The starting design is a 65-residue minibinder that lays two helices against a largely helical stretch of an ankyrin repeat domain-containing protein from Brachyspira aalborgi.

Target sequence: MSCAMDFREFNTNKGEIIIPNNKEELELMQACKNGDLEKVKSLVEANKYNNNILKKAKSIALSNLRLDVVSYIQKEMAKNDLDKILPKDDHTDLQ

Starting design: EMSERERIIRMAEYFFEVMEEDIKNGADEESRQNFEQGFKKLEKLLKKQGLDDKFSERFKRIMSL

All complexes described here are models, so each binding outcome is a prediction and not a measurement.

On the binder's first helix, M11 rests on target L67, and F15 on L62 and L65. Y14 covers target L67, V70 and S71 and hydrogen-bonds to Q74, V18 meets target V70 and Q74, and D22 forms a salt bridge with target K58. On the second helix, N34 hydrogen-bonds to target S59 and touches S63, while F35 and L42 lie against target L62 and L65, respectively. Binder K41 runs along target N64 and L65 and hydrogen-bonds to the backbone of S63.

## Design 1: N34T

N34T, in the second helix, is predicted to weaken binding. Threonine still touches target S59 and S63 and adds L62, but the hydrogen bond to S59 disappears, as does the contact of binder Y14 with target S71. The shorter, branched side chain probably cannot reach as the amide does.

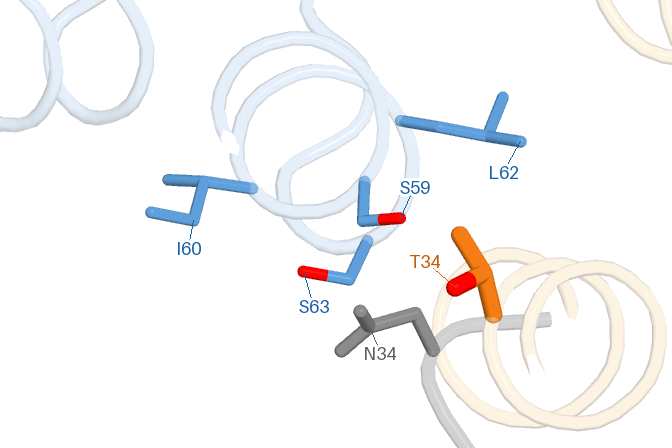
N34T beside target S59, I60, L62 and S63, with the old side chain gray, the new one orange and target residues blue. The close-ups each come from a single predicted structure, whose polar contacts are dashed; a bond that most other predictions lack is treated as absent in the text.

## Design 2: V18T

With V18T, in the first helix, computed binding goes down. The side chain leaves target V70 and Q74 for L62. Threonine keeps valine's branched shape but trades a methyl for a hydroxyl, which may be poorly satisfied among these mostly nonpolar neighbors. The starting sequence remains the working design.

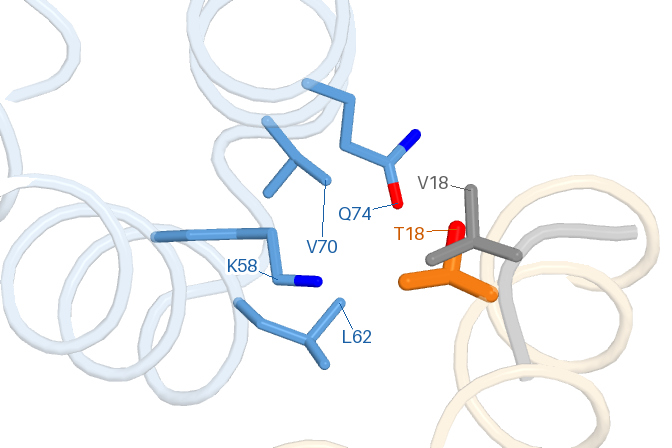
V18T with target K58, L62, V70 and Q74.

## Design 3: V18A

V18A outperforms the working design in silico. Alanine also exchanges target V70 and Q74 for L62, but its backbone now accepts a hydrogen bond from target K58, and binder D22 settles against target K55 and K58. Since threonine reaches L62 too, the likelier benefit is a small side chain that lets the helix sit closer. V18A is carried forward.

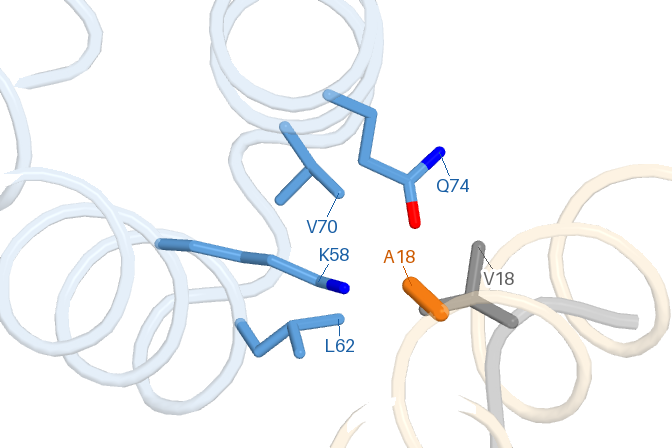
V18A with target K58, L62, V70 and Q74.

## Design 4: F39W

F39W brings a large predicted loss. Binder F39, in the second helix, has no lasting contact with the target, yet with tryptophan there the complex can no longer be modeled reliably. Interface contacts do not explain this; the larger ring may disturb the binder's own packing.

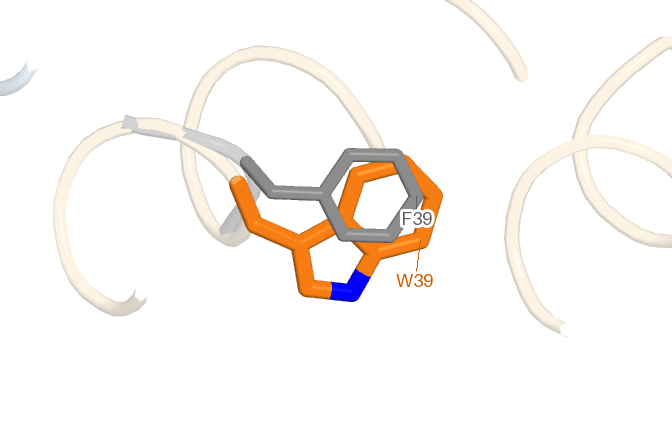
F39W, with no target residue near enough to be drawn.

## Design 5: L42I

L42I, in the second helix, is expected to hurt binding considerably. Isoleucine touches target L65 as leucine does, but binder D22 loses its contact with target K55, and binder K41 its contact with target N64. Branching next to the backbone may shift how the helices sit, with effects well beyond the mutated site.

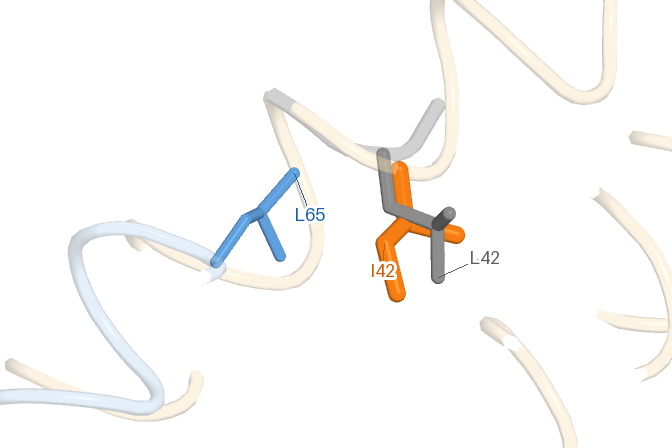
L42I next to target L65.

## Design 6: N34Q

Computed binding falls sharply with N34Q. Asparagine hydrogen-bonds to target S59 and lies against S63, whereas the glutamine variant finds no dependable placement. The amide is the same, so the extra methylene presumably carries it past the spot where it fits.

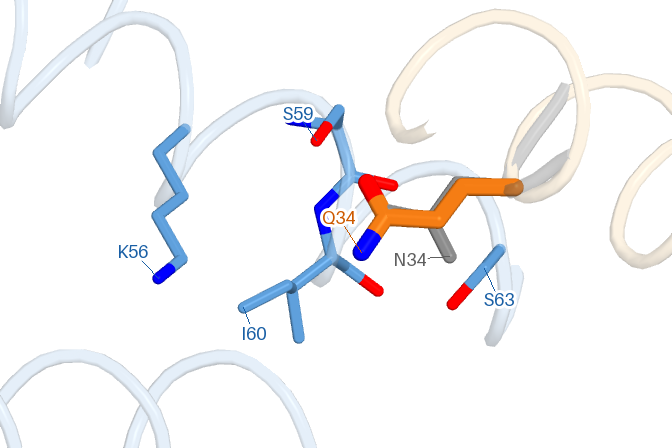
N34Q laid onto the earlier design's pose, with target K56, S59, I60 and S63.

## Design 7: L42K

L42K underperforms badly in silico. Leucine offers a nonpolar surface to L65, in a target loop, and with lysine the binder's position becomes uncertain. A charged group is probably a poor partner for that hydrophobic side chain. The working design keeps L42.

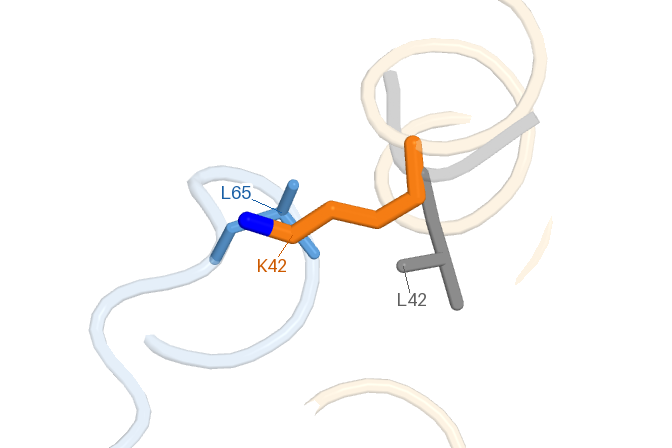
L42K superimposed on the earlier design's pose, beside target L65.

## Design 8: N34H

N34H is predicted to weaken binding greatly. Histidine preserves the hydrogen bond to target S59 and the contact with S63, and even reaches I60, so the contacts alone do not account for the loss. The ring may simply fit this site less comfortably than a compact amide.

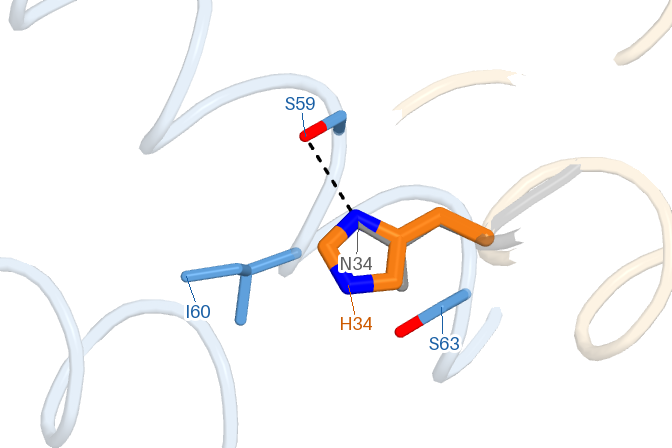
N34H with target S59, I60 and S63, the old binder laid onto the new pose.

## Design 9: E36R

E36R, in the second helix, gives a predicted gain. Neither glutamate nor arginine holds a steady contact with the target, so no direct interaction explains it. The charge reversal might act through the binder's own stability or its overall electrostatics. E36R joins V18A in the working design.

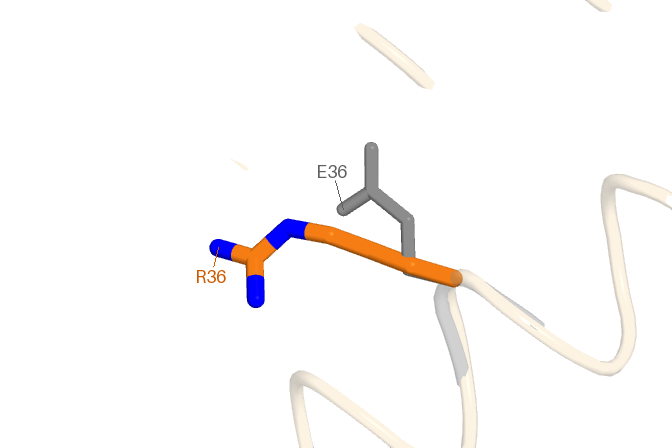
E36R, with no target residue close enough to appear.

## Design 10: N34L

With N34L, computed binding drops steeply. Leucine is close to asparagine in size and shape, but its side chain cannot hydrogen-bond to target S59, and no trustworthy bound arrangement emerges. The surface formed by target S59 and S63 seems to need polarity as well as fit.

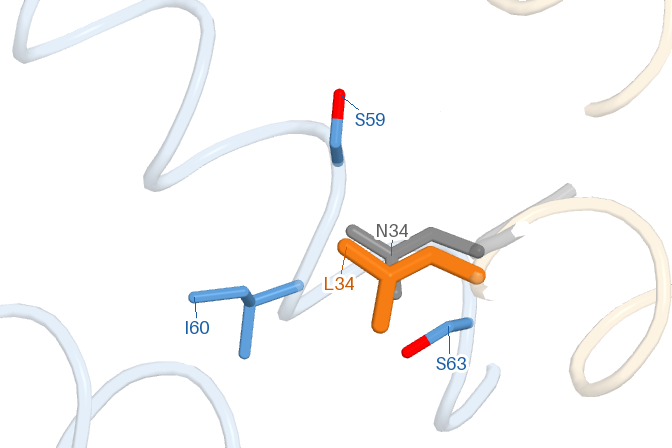
N34L near target S59, I60 and S63.

## Design 11: S31E

S31E, in the second helix, is predicted to strengthen binding. Serine only grazes target S59, whereas glutamate lies against K55 and S59 and forms a salt bridge with K55. The backbone of G26, in the binder's loop, also gains a hydrogen bond to that lysine. Greater reach and a complementary charge plausibly work together, and the working design takes up S31E.

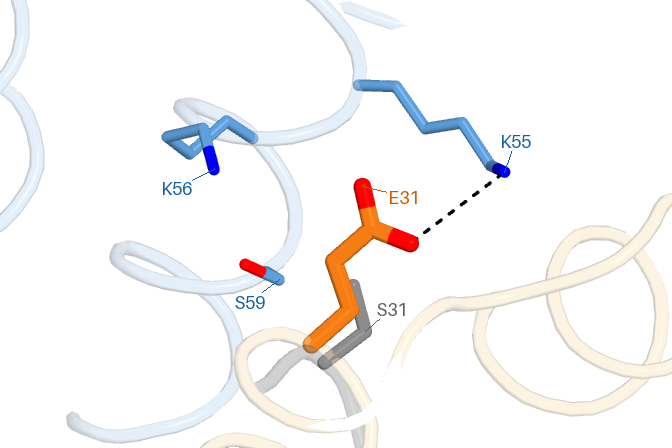
S31E facing target K55, K56 and S59.

## Design 12: M19V

M19V leaves computed binding about level. Methionine at this first-helix position just brushes target L62, and valine makes firmer contact. That may add little because binder F15, A18 and F35 already meet the same leucine. M19 stays.

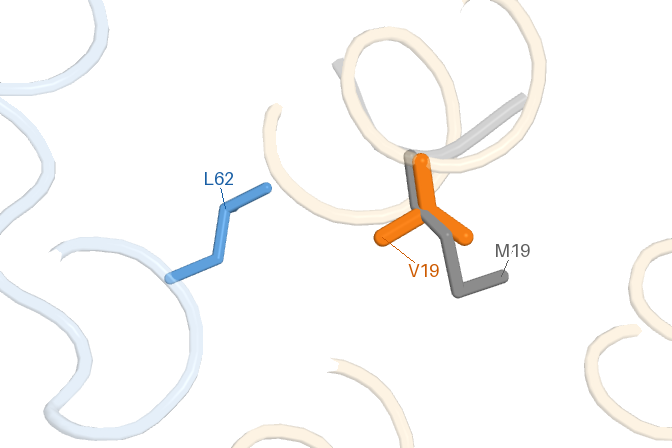
M19V beside target L62.

## Design 13: E31R

E31R is expected to hurt binding severely. It removes the carboxylate that pairs with target K55, and the binder no longer takes up a well-defined position. Arginine would bring positive charge toward target K55 and K56, making repulsion a likely contributor.

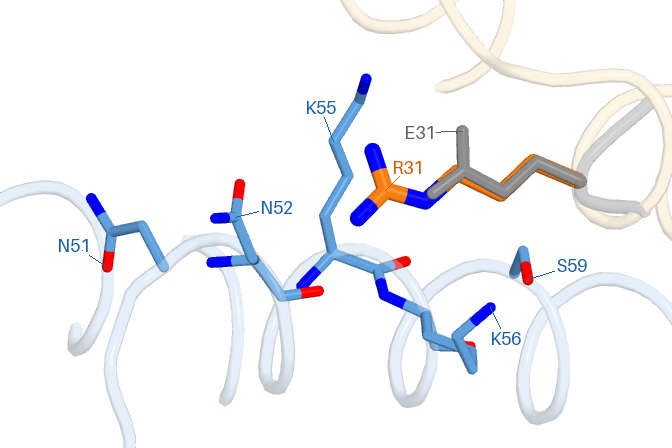
E31R placed on the earlier design's pose, with target N51, N52, K55, K56 and S59.

## Design 14: E31Y

E31Y underperforms the working design by a wide margin in silico. Tyrosine cannot replace the salt bridge to target K55, and the modeled complex is too uncertain to assign new contacts. Avoiding positive charge is apparently not enough: the site seems to favor an acid, and may also lack room for a ring.

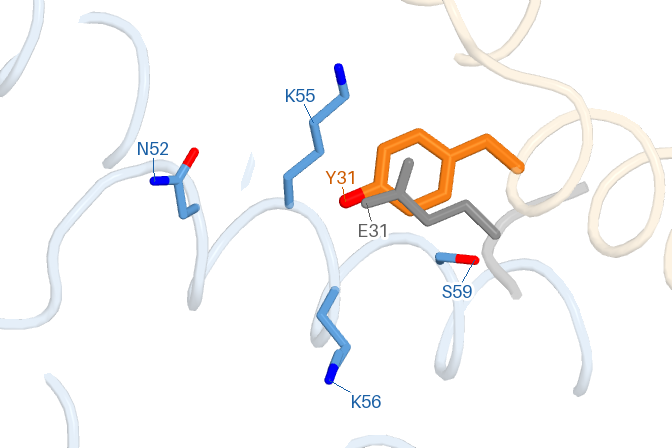
E31Y with target N52, K55, K56 and S59.

## Design 15: K41R

K41R is predicted to be roughly neutral. Arginine keeps lysine's hydrogen bond to the backbone of target S63 and its contacts with N64 and L65, and adds a hydrogen bond to N64. The new bond may do little more than replace one made with water. The mutation is not kept.

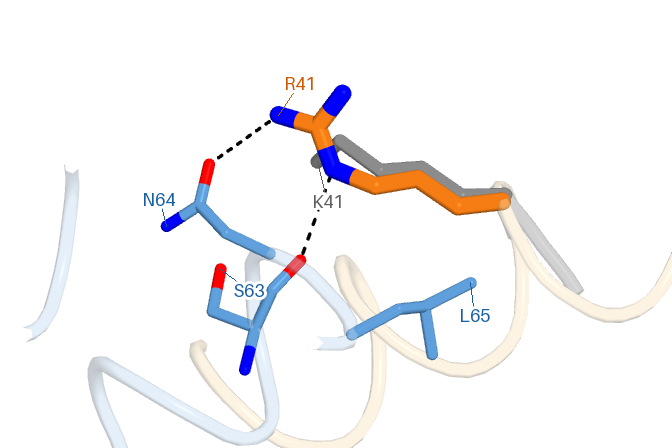
K41R along target S63, N64 and L65.

## Design 16: N34T

N34T, now made alongside V18A/S31E/E36R, produces a large predicted loss. In this working design, asparagine hydrogen-bonds to target S59 and touches I60 and S63; with threonine, the binder cannot be placed with confidence. The penalty is greater than in the starting design, which suggests that a mutation's cost depends on the surrounding sequence.

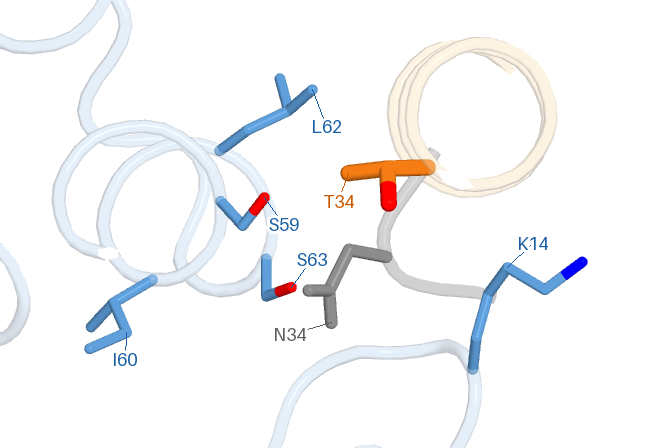
N34T with target K14, S59, I60, L62 and S63.

## Design 17: K41L

Computed binding is essentially unchanged by K41L. Leucine gives up the hydrogen bond to the backbone of target S63 but still rests on N64 and L65. Lysine, arginine and leucine all share that packing, so it probably matters more here than charge or hydrogen bonding. The working design retains K41.

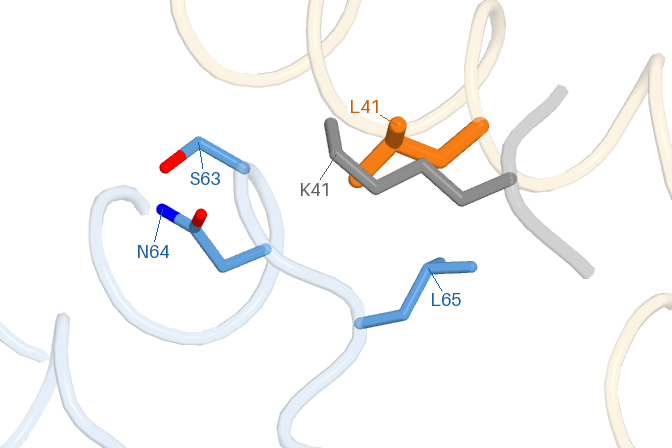
K41L along target S63, N64 and L65.

## Design 18: Y14F

With Y14F, in the first helix, computed binding goes up. Removing the hydroxyl ends the hydrogen bond to target Q74, while the ring still covers L67, V70 and S71. The bond may not have repaid the cost of drawing the hydroxyl out of water beside a mostly nonpolar patch. Y14F is kept.

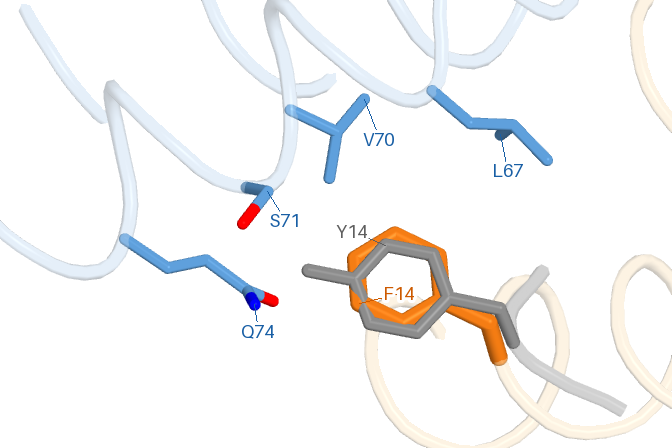
Y14F against target L67, V70, S71 and Q74.

## What the target asks of a binder

The best design overall carries Y14F/V18A/S31E/E36R. It far outperforms the starting design in silico, and its interface is modeled with confidence.

Final design: EMSERERIIRMAEFFFEAMEEDIKNGADEEERQNFRQGFKKLEKLLKKQGLDDKFSERFKRIMSL

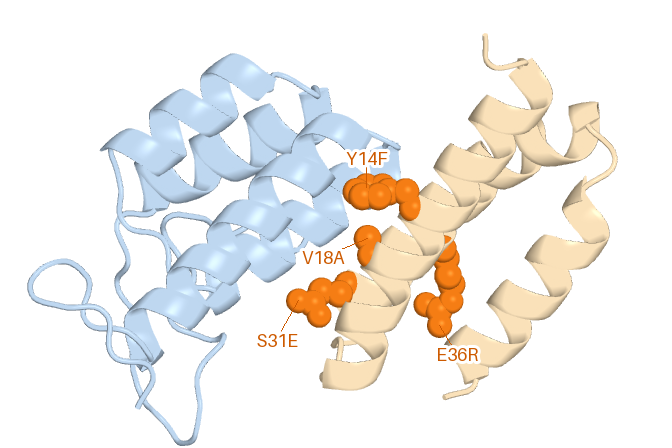
The whole final complex, with the target pale blue, the binder pale orange and the side chains of Y14F/V18A/S31E/E36R as orange spheres.

The predictions favor a binder that matches both the nonpolar and the basic parts of this surface. Binder M11 and F14 cover the patch around target L67, while F15, A18, F35 and L42 gather around target L62 and L65. Position 14 does better with phenylalanine than with tyrosine, and position 18 with alanine than with valine or threonine. Position 42 prefers leucine even to its isomer, whereas position 41 accepts lysine, arginine or leucine, each lying along target N64 and L65.

The target's lysines call for acidic partners. In the final model, binder D22 pairs with target K58, D28 and E30 with target K56, and E31 with target K55, supported by hydrogen bonds from the binder's backbone at A18 and G26. Between the basic and nonpolar regions, target S59 and S63 favor asparagine at binder position 34 over every replacement tried.

The predictions argue against changing N34, against arginine or tyrosine at binder position 31, and against isoleucine or lysine at 42. Binder positions with no steady target contact matter too, with arginine favored at 36 and tryptophan disfavored at 39. An added contact or hydrogen bond does not by itself promise a predicted gain; how well a side chain's size and charge suit its site appears to be the better guide.